Interviewer: The target is an FMN-dependent NADH:quinone oxidoreductase from Bacteroidota, an enzyme that uses NADH to reduce quinones. Target sequence: MSKVLIINASPRTDRSISRRLSKHFVESWINKQPTAQIIYRELGKGDIPHVTEAWIAGAFKPAHLRSEEDLEALKISDTLIKELKEADVIVVATPMYNWSVPSSLKAYIDQVIRVNETIQITGIPADPYQGLLQNKSVYLLISRGNSGYSKGEFNAHLNFQSDYLKTVFHIMGIDDVQELLFEGIEFDRDTVETRLEAIRRTLDHLITSKS
The binder is a nanobody, numbered sequentially along its chain. Starting sequence: EVQLLESGGGLVQAGDSLRLSCAASGRTSSIFAMGWFRQAPGKEREFVAAIILDLDLEYYADSVKGRFTISRDNAKNTVYLQMNSLKPEDTAIYYCAANTTGVLTNPGDPDDFDYWGQGTQVTVSS

The predicted pose of the binder on its target:
């Protein structure tokens, strides 16, 4: 029985293409694995706190030395990390915001990159991190208003999202990261529904080939 | 704070239909999911149906699939439970529930819902 963590980051509650991709993913996954456990983590509601001085003080302290204040500062981070550790499949559905990620997704990433929980410091300057997550797959379901952000394309120099997200998961130890892009929403509106149906079929194929 | 108000319960005969409503007020923008649970006398509270609002994903207990439909009205922050082909076994107090945490591990688990209505009685006579 697989555990699937669904992370939705769009600040929009309706008309969100990335949420429609997330819905298609869940439907396709359950059709193939009816006993799968789906765990939802909604970021667009604004619940993820920013990293603070208190958080830093607690996070870099050895666990047995943490005060009650340190534990309170880390409480949400610990919850998010537990969800991530327990998941076999991680789905991040997000729009591109300001050529990167929505602020809530950045806050989520800041909360889950923790020394001795998701990464370990090696002390080797040329190879400074060892990821602690294992046996996980990541699907990045990405929506973008404009297009041309792939390498060699006309907006490639503005893409601070794709390599960032792949690097984040790689540093935590996850190399099985697949990106599914839905670009050009603002300039190809007449074809959005047809293209969403084609993407649904691509998701069905990807999920079938991996199980 | 979120407040939930159920309506639409009552006495009906087997085979009839009934529509329950749950109106949410307060901090309704924080609501991630809404659901219906029911409790018959002497039994544990059981899952009926849930909807993840922003995804329009619906979940149903096996005992009600094909007979009950959950739906929503975005403009009014209201969810409905359309109950068709009612049976005496459907007799219970029906509770509306909301998840505002944005974390839903199991829509059938009442512990995943942090706000609850007072309930509305549905009685199905044979």
């Amino acid at each position: 029985m697989s555990k699937v963590l669904i992370i939705n980051a769009s600040p929009r509650t309706d008309r969100s293409i990335s949420r429609r991709l997330s819905k298609h993913f869940v439907e396709s996954w359950i059709n193939k694995q009816p006993t799968a456990q789906i765990i939802y983590r909604e970021l667009g509601k604004g619940d993820i706190p920013h990293v603070t001085e208190a958080w830093i003080a607690g996070a870099f302290k050895p666990a047995h030395l943490r005060s009650e204040e340190d534990l309170e500062a880390l409480k949400i981070s610990d919850t998010l990390i537990k969800e991530l550790k327990e998941a076999d499949v991680i789905v991040v559905a997000t729009p591109m915001y300001n050529w990167s990620v929505p602020s809530s997704l950045k806050a989520y990433i800041d909360q889950v990159i923790r020394v001795n929980e998701t990464i370990q410091i090696t002390g080797i300057p040329a190879d400074p991190y060892q990821g602690l997550l294992q046996n996980k797959s990541v699907y990045l379901l990405i929506s973008r208003g404009n297009s041309g952000y792939s390498k060699g394309e006309f907006n490639a120099h503005l893409n601070f999202q794709s390599d960032y997200l792949k690097t984040v998961f790689h540093i935590m130890g996850i190399d099985d990261v697949q990106e599914l892009l839905f670009e050009g929403i603002e300039f190809d509106r007449d074809t959005v529904e047809t293209r969403l149906e084609a993407i649904r079929r691509t998701l069905d194929h990807l999920i079938t080939s991996k199980s | 704070e979120v407040q939930l108000l159920e309506s639409g319960g009552g006495l009906v005969q087997a085979g009839d239909s009934l529509r329950l409503s749950c109106a949410a007020s307060g901090r309704t923008s924080s609501i991630f999911a809404m659901g219906w649970f029911r409790q018959a006398p002497g039994k544990e509270r059981e899952f009926v149906a849930a909807i993840i609002l922003d995804l329009d994903l619906e979940y149903y207990a096996d005992s009600v699939k094909g007979r009950f439909t959950i739906s929503r009205d975005n403009a009014k922050n209201t969810v409905y439970l359309q109950m068709n082909s009612l049976k005496p076994e459907d007799t219970a107090i029906y509770y509306c529930a909301a998840n505002t945490t944005g974390v839903l591990t199991n829509p059938g688990d009442p512990d995943d819902f942090d706000y609850w209505g007072q309930g509305t009685q549905v009685t199905v006579s044979s």
Where do they meet?

Designer: On a mixed patch of the target: strand residues Gln37 to Glu42, one face of the helix from Arg19 to Ile30, and loop residues around Thr13 and Lys45. Tyr40 sits in the middle, with Arg19, Lys23, Arg41 and Lys45 supplying positive charge and Glu27, Glu42 and Glu83 negative. The nanobody's CDR2 covers the helix and Tyr40, while its CDR3 runs along the strand. Every structure and every effect on binding discussed here comes from computation; nothing has been measured.

Interviewer: The first mutant is Ser30Asp+Leu104Phe. What do the old residues do?

Designer: Ser30, in CDR1, only grazes target Lys45. Leu104, in CDR3, pairs backbone to backbone with target Tyr40 and rests its side chain on that ring. The double mutant is a much poorer predicted binder, so the starting design stays the incumbent. No trustworthy placement is predicted, so there are no new contacts to read. The bulkier Phe104 may fit badly against Tyr40, but the pair can't be separated.

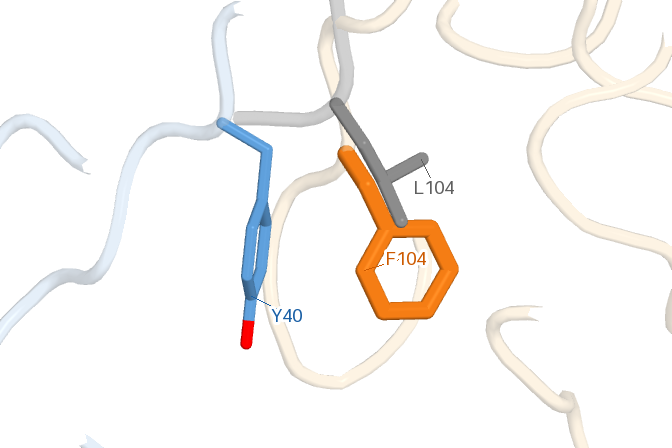
Old side chains are gray, new ones orange and target residues blue: Leu104Phe beside target Tyr40. Each close-up shows one of several predicted models, with close polar atoms joined by dashes; the text goes by what most predictions agree on, which may be fewer bonds.

Interviewer: Next, Asp54Gly+Asp56Arg, both in CDR2.

Designer: Asp54 forms a salt bridge with target Lys45 and touches Thr13, though it also sits near the like-charged Glu42. Asp56 uses its backbone to hydrogen-bond target Lys23. This mutant is predicted to weaken binding greatly, and the incumbent is unchanged. Again the predicted placement is too uncertain to interpret. A plausible reason is charge: two acids disappear from a region rich in target lysine and arginine, and a positive side chain arrives.

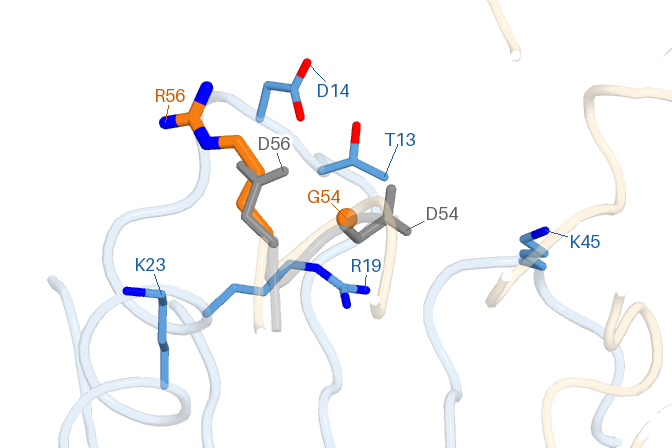
Asp54Gly+Asp56Arg near target Thr13, Asp14, Arg19, Lys23 and Lys45.

Interviewer: Now a single mutation, Leu55Ile. It looks gentle.

Designer: Leu55 lies in CDR2 against target Arg19 and Tyr40. Gentle or not, Ile55 is predicted to weaken binding by a large margin, and the incumbent holds. The model finds no reliable pose. Both side chains are greasy and equal in size, so the difference in shape is the likeliest culprit.

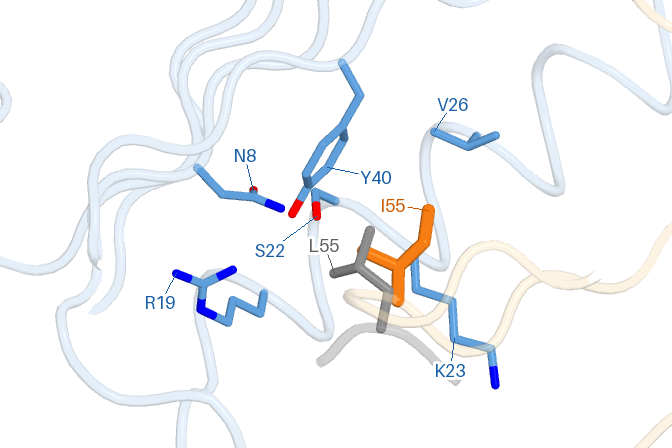
Leu55Ile near target Asn8, Arg19, Ser22, Lys23, Val26 and Tyr40.

Interviewer: What about Pro107Val, in CDR3?

Designer: Pro107 has no lasting contact with the target. Yet the mutant is a far better predicted binder and becomes the incumbent. Val107 itself only brushes target Tyr40. Elsewhere, the backbone of Thr105 gains a hydrogen bond to target Gln37, while Asp54 loses its touch on Thr13. Proline restricts the backbone, so removing it may let CDR3 settle better along the strand.

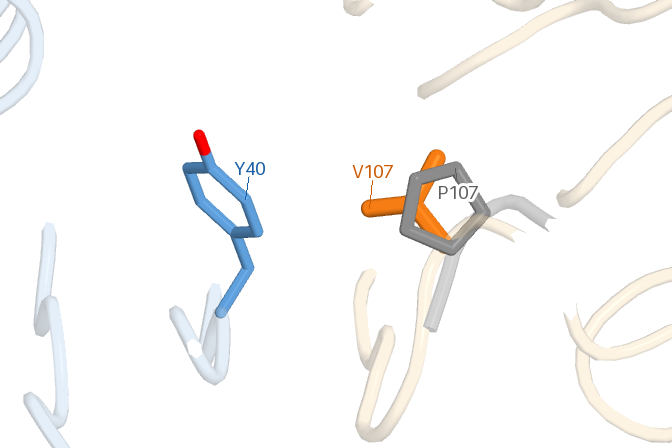
Pro107Val near target Tyr40.

Interviewer: On that background comes Phe32Leu+Thr105Arg.

Designer: Phe32, in CDR1, packs against target Tyr40, Glu42 and Lys45. Thr105, in CDR3, offers the backbone hydrogen bond to Gln37. The double mutant is predicted to strengthen binding and is the new incumbent. Leu32 keeps only Glu42. Arg105 retains the backbone bond, lies on Ile39 and forms a salt bridge with Glu83, despite having Arg41 nearby. That new charge pairing may help, but this mutant alone can't assign credit.

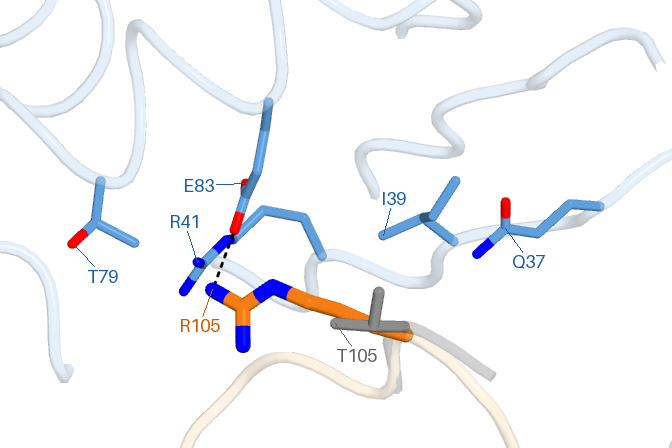
Thr105Arg near target Gln37, Ile39, Arg41, Thr79 and Glu83.

Interviewer: Then Asp54Asn+Leu104Tyr.

Designer: In this incumbent, Asp54 touches target Thr13 and Arg19 and bridges to Lys45. Leu104 still pairs with and packs on Tyr40. The mutant is a much poorer predicted binder, so it is dropped. Tyr104 preserves both of Leu104's contacts, whereas Asn54 keeps only Thr13. Asparagine is close to aspartate in size but uncharged, so the lost salt bridge is a reasonable suspect, though not an isolated one.

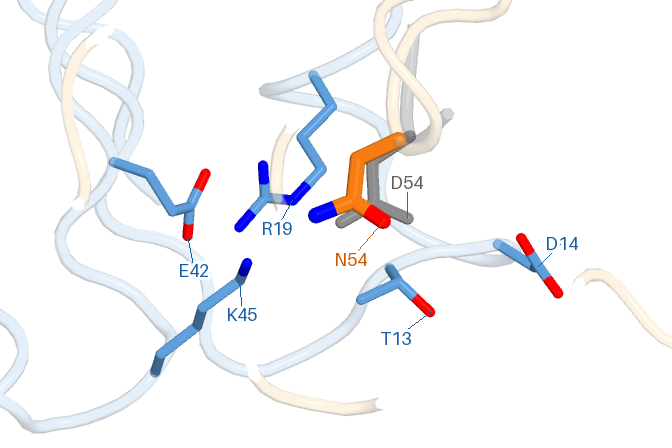
Asp54Asn near target Thr13, Asp14, Arg19, Glu42 and Lys45.

Interviewer: Val103Gly+Leu104Gly removes two CDR3 side chains at once. What did they cover?

Designer: Val103 covers target Arg41, and Leu104 covers Tyr40. Without them, binding is predicted to weaken greatly, and the incumbent stays. Gly104 keeps the backbone pairing with Tyr40, but the side-chain packing is gone. Leu55 and Leu57 also lose contacts on the helix, while Asn106 gains a hydrogen bond to the backbone of Ala36. Lost greasy surface probably outweighs that gain.

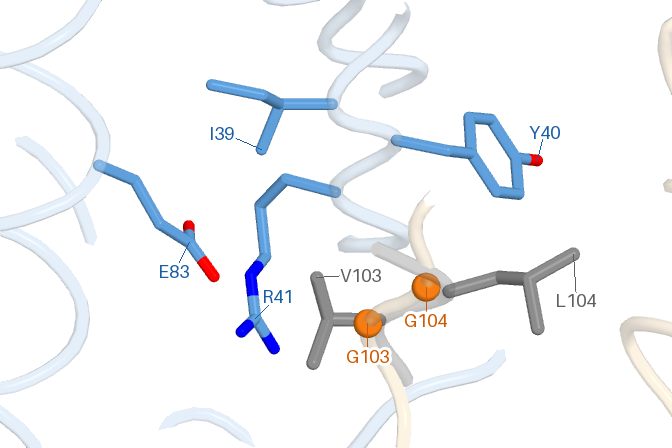
Val103Gly+Leu104Gly near target Ile39, Tyr40, Arg41 and Glu83.

Interviewer: Leu55Ile returns, now on the improved incumbent. Does the background change the answer?

Designer: Leu55 touches the same two target residues, Arg19 and Tyr40. Ile55 is still a poorer predicted binder, though not by the large margin seen earlier, and it isn't carried forward. This time there is a readable pose: Ile55 keeps both contacts and adds Lys23, while neighboring Leu57 drops Tyr40. Those contacts don't clearly explain the loss.

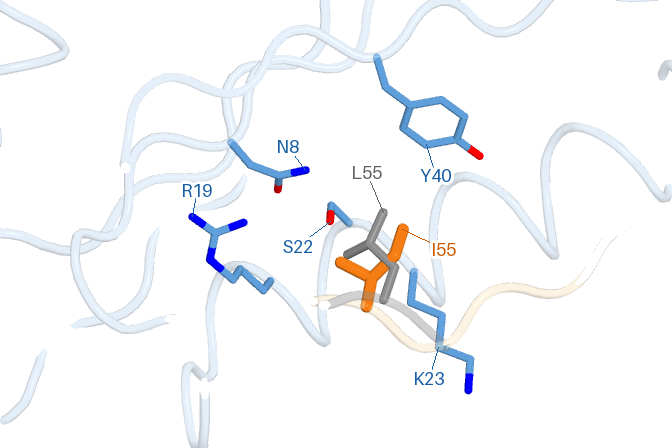
Leu55Ile near target Asn8, Arg19, Ser22, Lys23 and Tyr40.

Interviewer: Leu55Asp+Leu104Phe?

Designer: Both leucines lean on target Tyr40, and Leu55 also meets Arg19. The mutant is predicted to bind far more weakly, leaving the incumbent in place. No dependable pose emerges. Asp55 could in principle attract Arg19, but it gives up a greasy side chain beside Tyr40, which may cost more. Phe104 could contribute too.

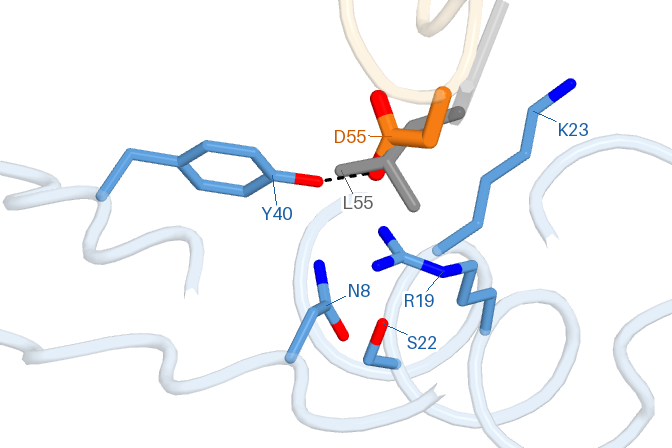
Leu55Asp near target Asn8, Arg19, Ser22, Lys23 and Tyr40.

Interviewer: Ile52Val+Leu55Ile trims one CDR2 residue and reshapes another.

Designer: Ile52 packs on target Tyr40, alongside Leu55. Together the mutations make a poorer predicted binder, and the incumbent remains. Val52 still reaches Tyr40, and Ile55 again adds Lys23, but Leu57 loses both Lys23 and Tyr40. Since Leu55Ile alone also weakens predicted binding, the smaller Val52 at least doesn't rescue it.

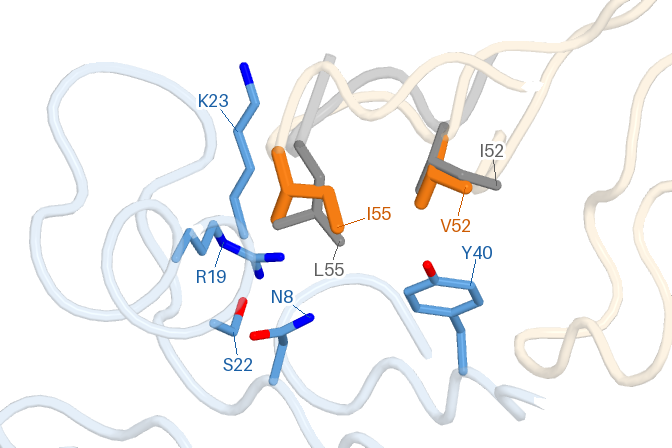
Ile52Val+Leu55Ile near target Asn8, Arg19, Ser22, Lys23 and Tyr40.

Interviewer: And Leu55Ile+Arg105Thr, which restores the original Thr105?

Designer: Arg105 is the residue bridging to target Glu83 and lying on Ile39. This mutant is predicted to weaken binding greatly, so Arg105 stays in the incumbent. Thr105 keeps Gln37 and Ile39 but has no charge to offer Glu83; Leu32 also loses Glu42. On this same background, Leu55Ile alone costs less, which suggests that Arg105 does useful work.

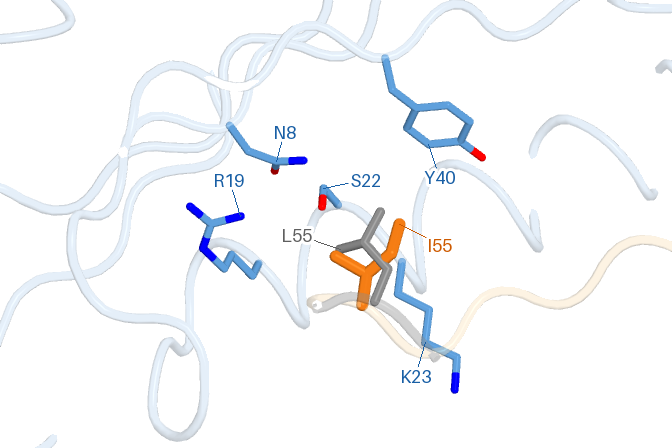
Leu55Ile near target Asn8, Arg19, Ser22, Lys23 and Tyr40.

Interviewer: Leu55Tyr+Leu104Ser puts a large aromatic residue in CDR2 and a small polar one in CDR3.

Designer: The old leucines share target Tyr40, with Leu55 also on Arg19. The mutant is a poorer predicted binder and is set aside, even though Tyr55 gathers many contacts: Ile6, Ser22, Lys23, Val26 and Tyr40, plus hydrogen bonds to Asn8 and Ser22. Ser104 keeps its pairing and some packing. Meanwhile Ile52 leaves Tyr40 and Asp54 leaves Thr13. Perhaps the bulky Tyr55 disturbs its neighbors; more contacts don't guarantee a better prediction.

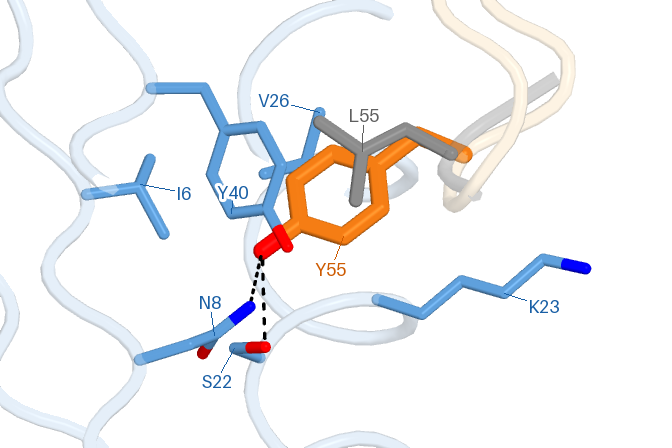
Leu55Tyr near target Ile6, Asn8, Ser22, Lys23, Val26 and Tyr40, with the old binder laid onto the new pose.

Interviewer: Asp56Phe+Tyr59Gly?

Designer: Asp56 lightly touches target Lys23. Tyr59, also in CDR2, hydrogen-bonds to Tyr40 and packs on it. The pair is predicted to weaken binding by a large margin, and the incumbent survives. No credible pose is available. Glycine has no side chain to replace Tyr59's contacts, a likely part of the loss, while Phe56's share is unknown.

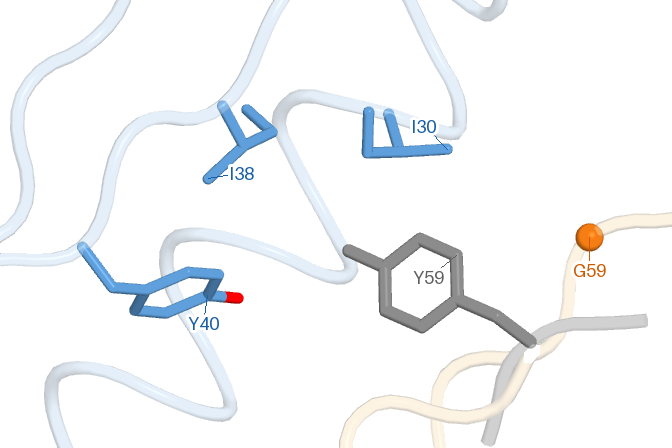
Tyr59Gly near target Ile30, Ile38 and Tyr40.

Interviewer: Position 59 changes again in Leu57Val+Tyr59His.

Designer: Leu57 packs on target Lys23, Val26, Glu27 and Tyr40, and Tyr59 has its two interactions with Tyr40. The mutant is predicted to strengthen binding and becomes the incumbent. Val57 keeps only Lys23 and Val26, but His59 preserves both the hydrogen bond and the packing. Histidine is also aromatic and polar, which may be why it substitutes well. Which mutation brings the gain is unresolved.

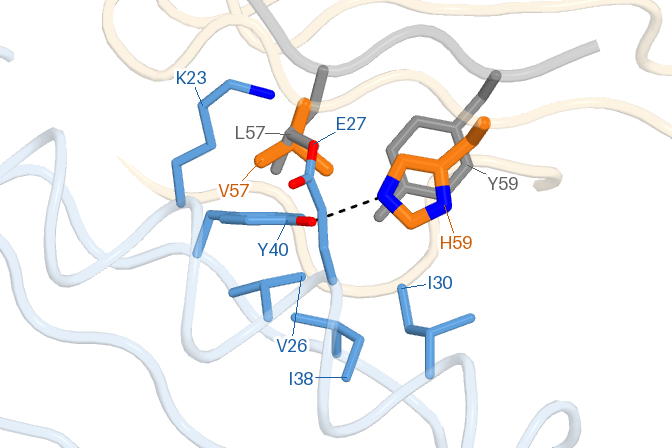
Leu57Val+Tyr59His near target Lys23, Val26, Glu27, Ile30, Ile38 and Tyr40.

Interviewer: Ile31Thr+Leu104Tyr, then.

Designer: Ile31, in CDR1, just grazes target Lys45; Leu104 has its usual place on Tyr40. The result is a poorer predicted binder, so the incumbent stands. Oddly, the backbone of Thr31 gains a hydrogen bond to Lys45, and Tyr104 repeats Leu104's contacts. The listed contacts don't account for the drop.

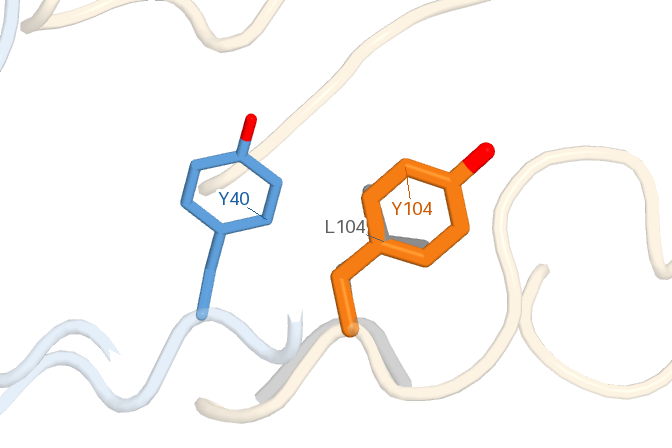
Leu104Tyr near target Tyr40.

Interviewer: And Leu55Lys, alone?

Designer: Leu55 is still packed on target Arg19 and Tyr40. Lys55 is predicted to weaken binding greatly, and the incumbent is kept. The new side chain hydrogen-bonds to Asn8 and touches Ser22, Lys23 and Tyr40, but it lies close to Arg19. Asp54 swaps its salt bridge from Lys45 to Arg19. Adding positive charge to an already positive area is the probable problem.

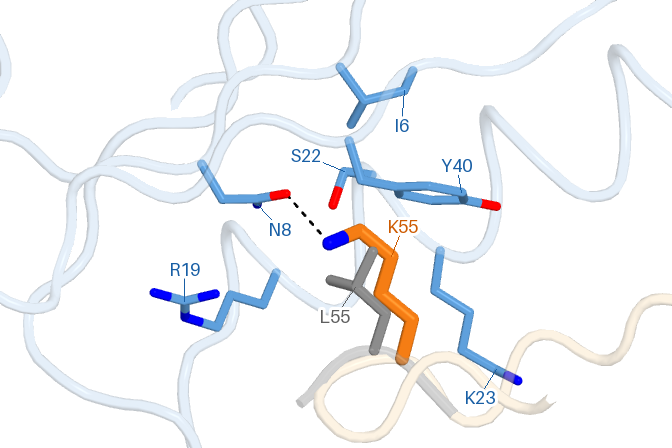
Leu55Lys near target Ile6, Asn8, Arg19, Ser22, Lys23 and Tyr40.

Interviewer: So which design ends up best?

Designer: The Leu57Val+Tyr59His mutant, which also carries Pro107Val, Phe32Leu and Thr105Arg. It is a far better predicted binder than the start, with a confident modelled interface. Final sequence: EVQLLESGGGLVQAGDSLRLSCAASGRTSSILAMGWFRQAPGKEREFVAAIILDLDVEHYADSVKGRFTISRDNAKNTVYLQMNSLKPEDTAIYYCAANTTGVLRNVGDPDDFDYWGQGTQVTVSS

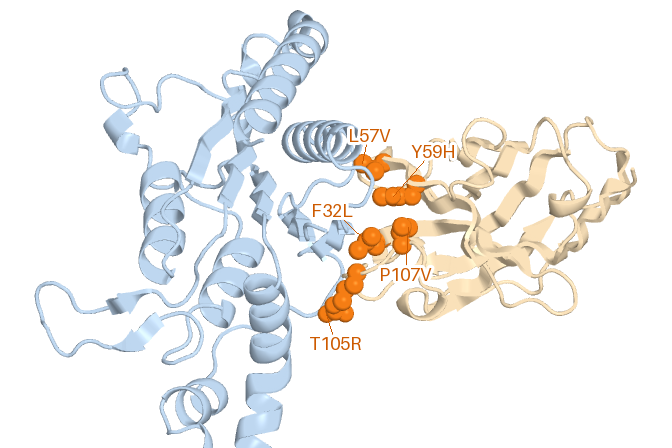
The whole final complex, with the target pale blue, the binder pale orange and the side chains changed from the start as orange spheres.

Interviewer: What does this target want from a binder?

Designer: The predictions favor a greasy, well-shaped center over Tyr40, framed by matched charges. At 55 they favor leucine: isoleucine and lysine each fail to improve on it alone, and aspartate and tyrosine do no better in pairs. Leucine also looks preferable at 104, where phenylalanine, tyrosine, glycine and serine all appear in weaker mutants, though never alone. Position 59 seems to need an aromatic, polar side chain, either tyrosine or histidine.

For charge, the predictions favor an acid at 54 facing Lys45 and an arginine at 105 facing Glu83. Near Arg19 and Lys23, added positive charge is best avoided. At 107, valine is clearly favored over proline, even with little direct contact. The smaller residues at 32 and 57 are tolerated within improved pairs, but their own effects remain open.